Substitutions in a helical minibinder against a zinc ribbon domain-containing protein

The target is a C4-type zinc ribbon domain-containing protein from Thermodesulfobacteriota, or possibly one domain of it: MQEEILRLIELQNLDLEILKIEKAVQEVPQSLQKVQKEKDQLLNKIENLKSLLDEKNRQKNLFEEELKQEYQRLKSTQARLVQIRGTREYQLLLREIEEIKKANKQKEEELLKLMEEIEKLEQEKAKLEEEFTKVEDIFNQEKQKFDDYCSQLNQDKEKLLEKRISLSKKIPSRLLKKYELLRERKGGLGIAPVDNYVCEGCYMAIPPQLYNEIQRDNRYYECPHCKRLIFYKKFYFPEESAEPVLKEKNASSAS

The starting design is an 86-residue minibinder: SKKHRSKKILEFLEEGLEHQIESLEDEIAVIEEFIERAEEKIEGGDDDAKEELKELEEELVEAEEELEELREELEEVREELEEAKN

Predicted starting complex, target first:
């Protein structure tokens, strides 16, 4: 087995583990997304109720001020009765006063309805706030679990990066640069095994002449289709090669 | 006592009744002043004031009955308000 190919296989396995960690840290669990959506929906409903209640309370305050002014108007109008000398004039003014009282009673009834509506909305808001508190607790617990998981993964990543530095020093600079370029451009796989005339990086057939050469010389070559560094699989993974694919038992482990 | 009115609503109803009672009390005082004036006219020989006095006395009775009804309503509201306090 060629030392340089072995080191590239180890480096690629290490880089794939690092990539798995990077993807896992970026992927928010569906359970956390679901709880966040529920939390956000409740918050939006509560904010809408707050806005509606603010408007209703403003209207209530205006009606209260209007009623206060109308009570003063009624009292002033009643004071005029003492100045009236004739009984007929008194009775005409009394009818005017009764009409003012009737109008004020209608305003009182409108204000009462508004007060009742405000109380119902406040009760609904209180129910939503209680529900929001429960959902917020669940969200915070799920978020803390995910944050702790990501923290552990990032520690694991740091250890793998230290190993990568050490392993990279054992690989010739020219070969490392070629591997890095291919890894970046080819989905994280800069090197691939060849078995049964197929590049396992791109799954395209390679020329029979190249397949015969790669079996003979135990060197790395270039796939003519994907340009990855290729090597003969049986020299490095002899137990994984050349079986007809049965779908369940062939976990190809490159580590 | 099975409609659960809040303290705020009961206080509003109480204030409204207090205003209505005060207004009616003021009205009754004016009716009594006009009754007194009508009685003075009758003593001076003005017979037309007898019909005015009769009308004023009828209005006084009606106003006093309404006042009693309002006072009963106010007492009911105050009882509910006391129950709402504990």
């Amino acid at each position: 087995m060629q030392e340089e190919i072995l080191r590239l296989i180890e480096l690629q396995n290490l880089d794939l583990e690092i990539l798995k960690i990077e993807k896992a840290v970026q992927e928010v669990p569906q359970s956390l997304q679901k709880v966040q959506k529920e939390k956000d929906q409740l918050l939006n409903k509560i904010e809408n109720l707050k806005s509606l209640l603010d408007e209703k309370n403003r209207q209530k305050n205006l009606f209260e001020e209007e009623l206060k002014q109308e009570y003063q108007r009624l009292k002033s109008t009643q004071a005029r009765l003492v100045q009236i000398r004739g009984t007929r004039e008194y009775q005409l003014l009394l009818r005017e006063i009764e009409e003012i009282k009737k109008a004020n009673k209608q305003k009182e009834e409108e204000l009462l309805k508004l007060m009742e509506e405000i109380e119902k909305l406040e009760q609904e808001k209180a129910k939503l706030e209680e529900e929001f508190t429960k959902v917020e607790d669940i969200f915070n617990q799920e978020k803390q679990k995910f944050d702790d998981y990501c923290s552990q993964l990032n520690q694991d990543k740091e250890k793998l990066l230290e190993k990568r530095i050490s392993l990279s020093k054992k690989i010739p600079s020219r070969l490392l640069k070629k591997y890095e370029l291919l890894r970046e451009r080819k989905g994280g796989l800069g090197i691939a095994p060849v078995d049964n005339y197929v590049c396992e990086g791109c799954y395209m057939a390679i020329p029979p002449q190249l397949y015969n050469e790669i079996q003979r010389d135990n060197r790395y070559y270039e796939c003519p289709h994907c340009k990855r560094l290729i090597f003969y699989k049986k020299f490095y993974f002899p137990e994984e090669s050349a079986e007809p694919v049965l779908k369940e038992k062939n976990a190809s482990s490159a580590s | 006592s099975k409609k659960h009115r809040s303290k705020k609503i009961l206080e509003f109803l109480e204030e409204g009744l207090e205003h209505q009672i005060e207004s009616l009390e003021d009205e009754i005082a004016v009716i009594e002043e006009f009754i007194e004036r009508a009685e003075e006219k009758i003593e001076g020989g003005d017979d037309d004031a007898k019909e005015e006095l009769k009308e004023l006395e009828e209005e006084l009775v009606e106003a006093e009955e309404e006042l009693e009804e309002l006072r009963e309503e106010l007492e009911e509201v105050r009882e509910e308000l006391e129950e709402a306090k504990n």

The site is a long, mostly helical surface. At one end, the target's L111, L112 and M115 form a hydrophobic patch beside E108, E116 and E119. The middle presents Y71, K75, Q78, E98 and K101. At the other end, L81, T87, Y90, Q91 and L94 flank a loop running from I84 to G86. The binder lays its first helix along the site, while its second helix reaches the target's T87, Y90 and Q91. All structures and outcomes here are computed, and no affinity has been measured. Each design is built on the current lead, initially the starting sequence, and compared with it.

In the first design, L13->Y/E52->M produces looser predicted binding than the current lead. L13 packs against the target's L112, whereas the larger, more polar tyrosine finds no stable partner. M52 touches the target's T87 and Y90 but cannot keep the glutamate's hydrogen bond to T87, and the binder's V30 loses contact with Y90. Either substitution could be responsible.

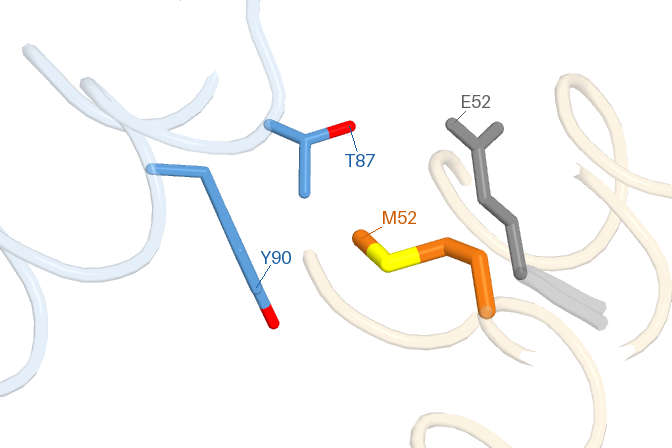
E52->M beside the target's T87 and Y90, with the old side chain in gray, the new one in orange and target residues in blue. The close-ups each come from a single predicted structure, whose polar contacts are dashed; some don't hold up in repeat predictions, and the text doesn't count them.

With S6->Y/E27->R/V30->M in place, the binder is predicted to underperform the current lead by a wide margin. No reliable bound structure emerges, so only the old contacts offer clues. S6 hydrogen-bonds to the target's E119, V30 fits against L81 and Y90, and E27 forms a salt bridge with K101. Arginine might repel that lysine, and the other two replacements add bulk, but their effects cannot be separated.

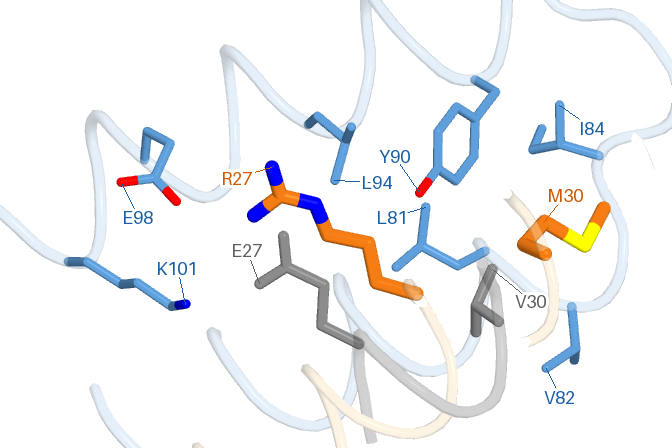
E27->R/V30->M with the target's L81, Y90, L94, E98 and K101.

F12->I/H19->N should, by prediction, come out far behind the current lead. Again the model cannot place the binder with confidence. F12 ordinarily spans the target's L67, E108, L111, L112 and M115, and H19 rests against Y71. Both rings give way to smaller side chains, which plausibly leaves these surfaces poorly covered.

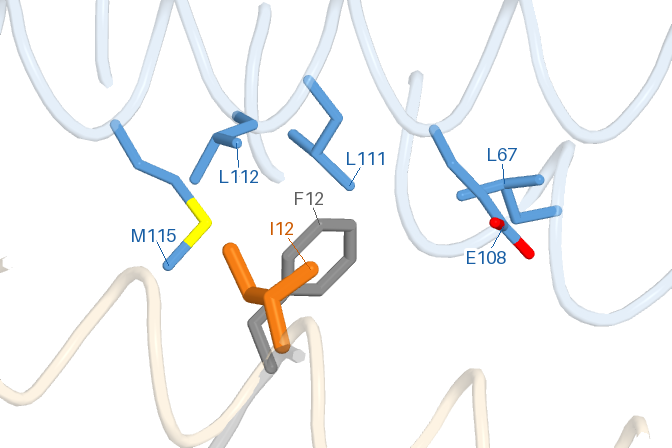
F12->I, laid onto the earlier design's pose, with the target's L67, E108, L111, L112 and M115.

Should the binder carry E22->N/L56->F, its predicted affinity holds steady. Asparagine gives up the salt bridge from E22 to the target's K75, while F56 packs on the target's Y90 as leucine did. The salt bridge seems dispensable, as exposed ion pairs often are.

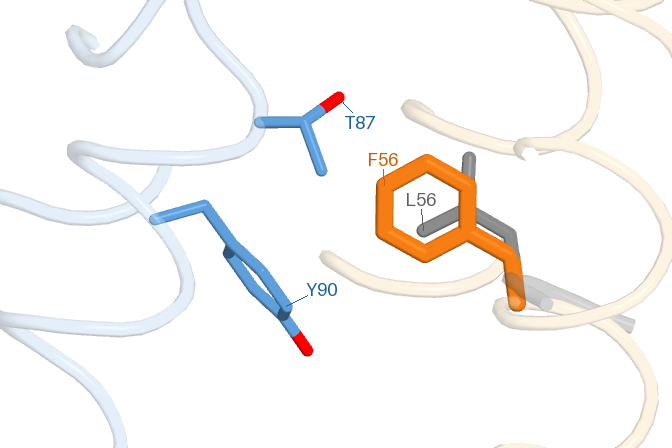
L56->F near the target's T87 and Y90.

With E52->D/E55->Q included, the binder is expected to track the current lead closely. The shorter aspartate still touches the target's T87 but no longer hydrogen-bonds to it, and residue 55 only grazes the target's Q91 before and after. The bond to T87 therefore appears to contribute little.

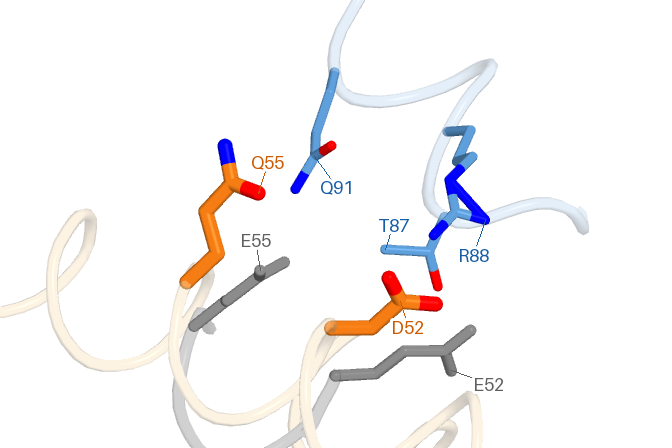
E52->D/E55->Q with the target's T87, R88 and Q91.

What K8->L/E22->P/E27->Q produces is much weaker predicted binding. L8, like the lysine, only brushes the target's M115. Q27 keeps the contact with L94 and trades the salt bridge to K101 for a hydrogen bond. P22 loses the target's K75, but so did asparagine without evident cost. A likelier problem is that proline, lacking a backbone amide hydrogen, distorts the first helix. Distant hydrogen bonds also vanish, from the binder's R37 to the I84 backbone and from its E59 to Y90, though no substitution is isolated.

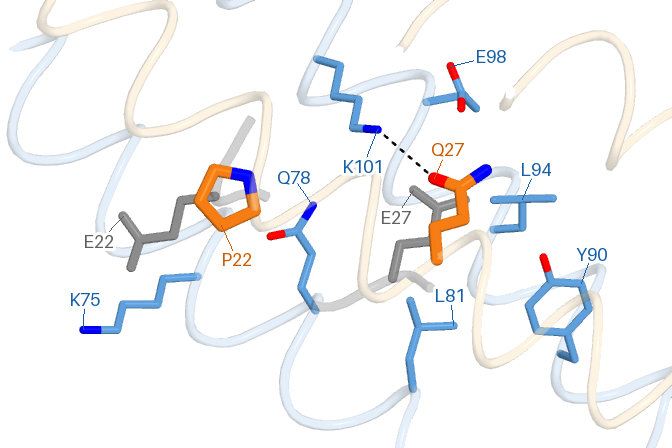
E22->P/E27->Q with the target's K75, Q78, L94, E98 and K101.

Compared with the current lead, E27->L/E52->M/E55->P gives equivalent predicted binding. L27 stays on the target's L94, shedding both the attraction to K101 and the unfavorable proximity to E98, which may offset each other. M52 packs on T87, and P55 makes no lasting contact. The binder's V30 and E59 also disengage from Y90. Since M52 is tolerated here, L13->Y becomes the stronger suspect in the first design.

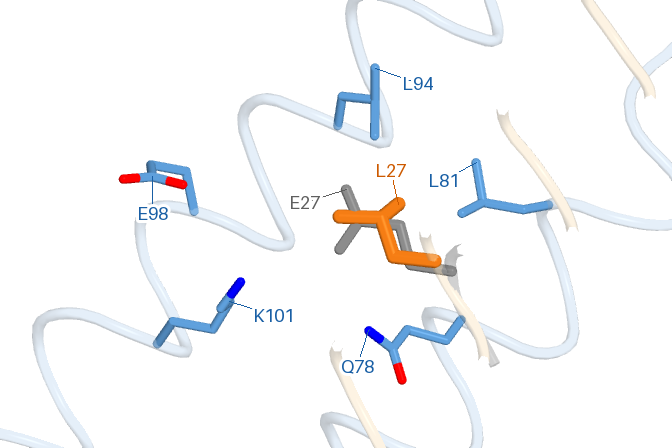
E27->L with the target's Q78, L81, L94, E98 and K101.

With G16->V/V30->A/E59->Q, the binder outperforms the current lead in the prediction. G16 scarcely reaches the target, whereas valine packs against E108 and may also steady the helix by replacing a flexible glycine. A30 keeps the target's L81 but releases Y90. Q59 likewise drops a hydrogen bond to Y90 and retains the one to Q91, while removing a negative charge. The credit cannot be divided, and all three substitutions are carried forward in the new lead.

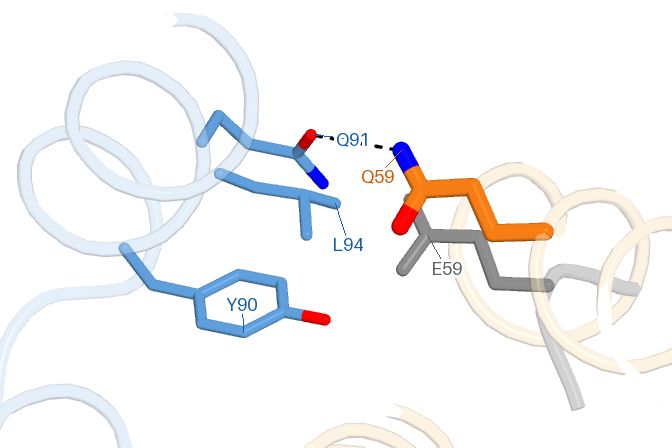
E59->Q with the target's Y90, Q91 and L94.

K8->L/V16->I/E55->D is expected to come out behind the current lead. I16 extends the valine's packing from the target's E108 to L112, L8 remains peripheral near M115 and E119, and D55 loses a marginal contact with Q91. These small changes do not explain the decline.

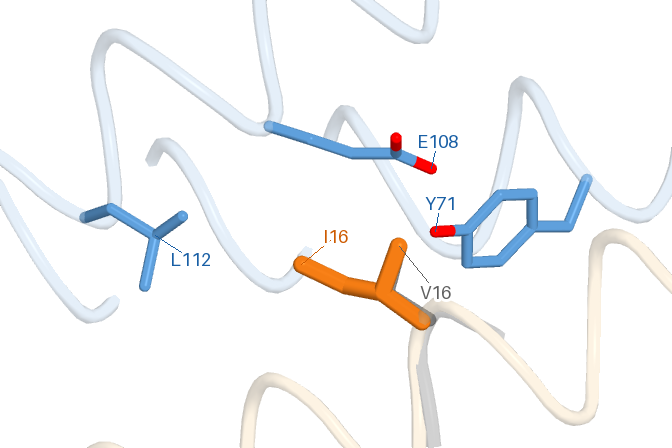
V16->I with the target's Y71, E108 and L112.

If the binder carries K8->Y/Q20->F/Q59->N, its predicted affinity falls sharply. Y8 gains packing on the target's K60 and M115, but the binder's neighboring I9 loses E119. In the lead, Q20 hydrogen-bonds to the target's E108, and phenylalanine can only lie against that acid. N59, shorter than glutamine, loses its bond to Q91, although the binder's E55 picks one up. The lost polar pairings may outweigh the added aromatic contact.

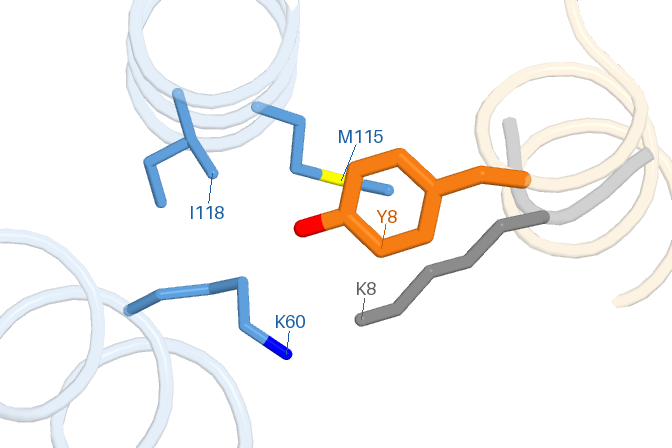
K8->Y with the target's K60, M115 and I118.

As long as V16->I/E55->D/L56->I are included together, the binder is predicted to keep pace with the current lead. I16 packs on the target's E108, D55 hydrogen-bonds to Q91, and I56 reaches T87 and Q91 as well as Y90. Elsewhere gains accompany losses, with the binder's F34, for example, moving from I84 to T87. The earlier design containing I16 and D55 fared worse, so either K8->L was costly there or L56->I compensates here.

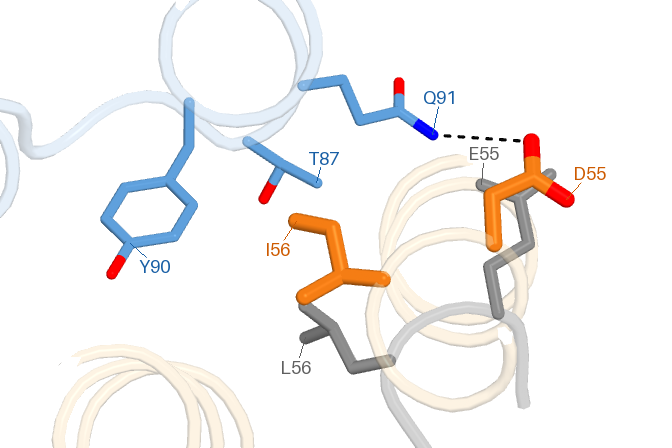
E55->D/L56->I with the target's T87, Y90 and Q91.

E22->I/L24->E/L56->F leaves predicted binding essentially unaltered. The salt bridge to the target's K75 disappears, while E24 forms one with K101, which leucine had hardly touched. F56 covers the target's T87 along with Y90. One ion pair may simply replace another, and position 56 again accommodates a different hydrophobic shape.

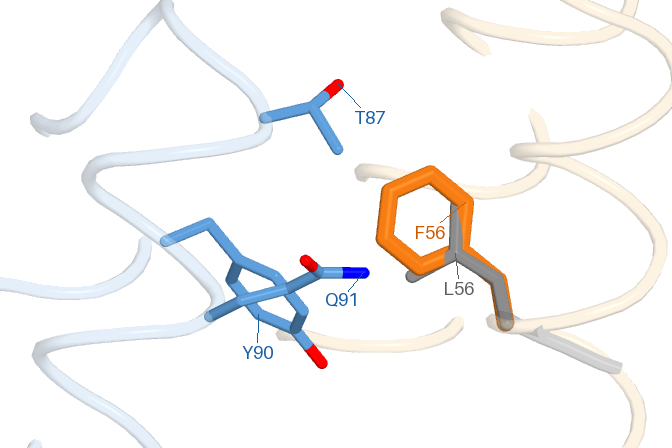
L56->F with the target's T87, Y90 and Q91.

Relative to the current lead, R5->Y/I31->A produces tighter predicted binding. R5, in the binder's N-terminal loop, has no consistent partner, whereas tyrosine packs against the target's E116. I31 by now only skims the target's Y90, and with alanine there the backbone hydrogen-bonds to that tyrosine, perhaps because the smaller side chain allows a closer approach. The binder's E27 also gains a hydrogen bond to Q78. Either substitution may account for the improvement, and both are kept in the new lead.

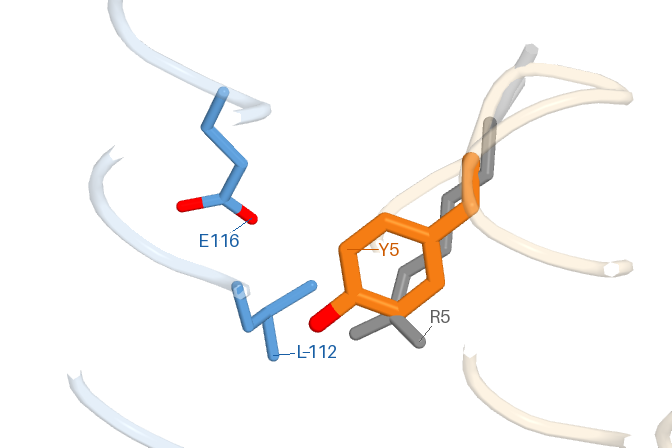
R5->Y with the target's L112 and E116.

With Q20->R/E27->L/F34->Q in place, the binder matches the current lead in predicted affinity. R20 turns the hydrogen bond with the target's E108 into a salt bridge and packs on K105. L27 exchanges polar contacts for packing on Q78 and I97. Q34 keeps the ring's contact with Y90 and replaces its packing on I84 and R85 with a hydrogen bond to the I84 backbone. These exchanges appear to balance.

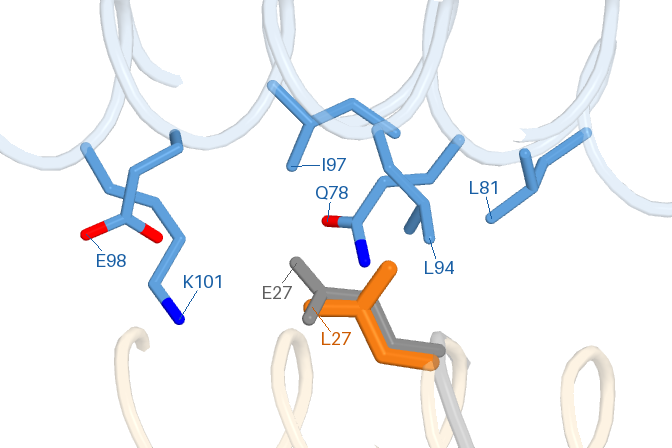
E27->L with the target's Q78, L81, L94, I97, E98 and K101.

Q20->R/D26->M/E52->D should come out level with the current lead, according to the model. R20 again pairs with the target's E108, M26 lies against K75 and Q78 where aspartate made little contact, and D52 again forgoes the hydrogen bond to T87. The added packing brings no evident net benefit.

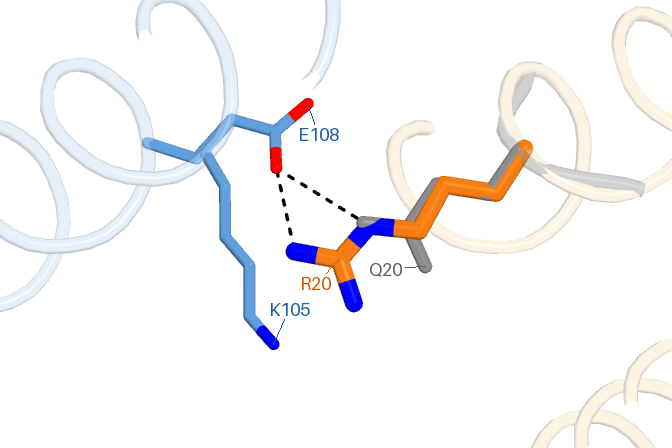
Q20->R with the target's K105 and E108.

Should the binder carry Y5->H/R37->W, its computed affinity stays about the same. H5 makes less contact than tyrosine with the target's E116, and the binder's K3 loses its salt bridge to that residue. W37 packs on R85 in place of the arginine's hydrogen bond to the I84 backbone. The binder's F34 and A30 gain contacts with G86 and Y90, respectively, which may compensate.

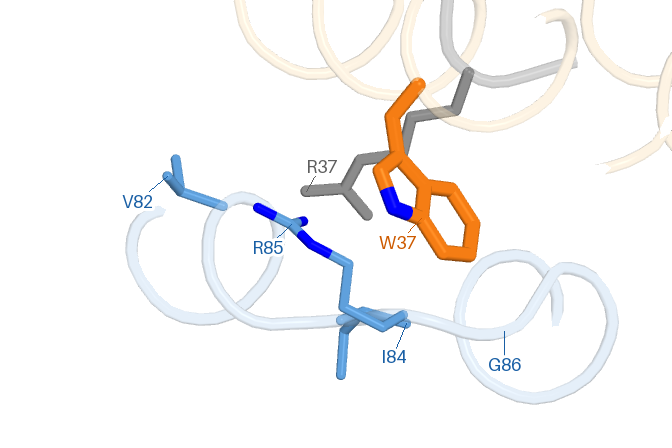
R37->W with the target's V82, I84, R85 and G86.

The best design overall carries R5->Y/G16->V/V30->A/I31->A/E59->Q and is predicted to bind far better than the start, with a confidently modelled interface. Its sequence is: SKKHYSKKILEFLEEVLEHQIESLEDEIAAAEEFIERAEEKIEGGDDDAKEELKELEEQLVEAEEELEELREELEEVREELEEAKN

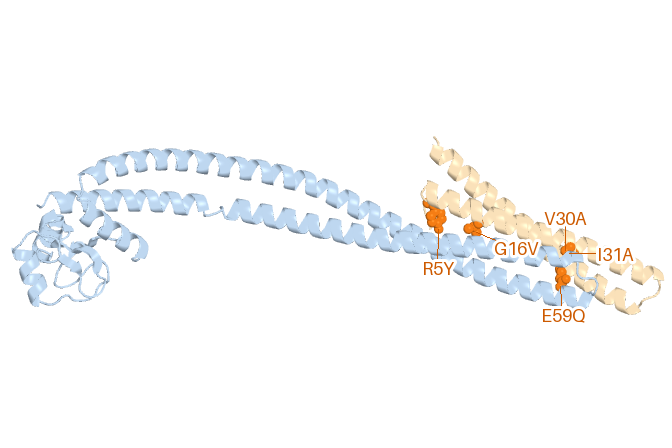
The final complex, with the target in pale blue, the binder in pale orange and side chains that differ from the start as orange spheres.

Against this target, the predictions favor a continuous first helix whose I9, F12 and L13 cover the target's L111, L112 and M115 patch. They also favor a small hydrophobic side chain at binder position 16, a ring at 19 against the target's Y71, and a hydrogen-bond donor at 20, glutamine or arginine, facing E108. Near the target's L81 and Y90, the preferred arrangement has alanines at binder positions 30 and 31, a hydrophobic residue at 56, and glutamine at 59 reaching Q91. Tyrosine at 5 accompanies a gain, though histidine is tolerated. The binder's salt bridges from 22 and 27 and hydrogen bond from 52 appear replaceable.

The substitutions to avoid are inferred from designs with several changes. They are proline at 22, smaller residues at 12 and 19, tyrosine at 6 or 13, phenylalanine at 20, arginine at 27, methionine at 30 and asparagine at 59. The predictions also favor retaining the binder's K8, since every design that replaces it fares worse despite its slight contact with the target.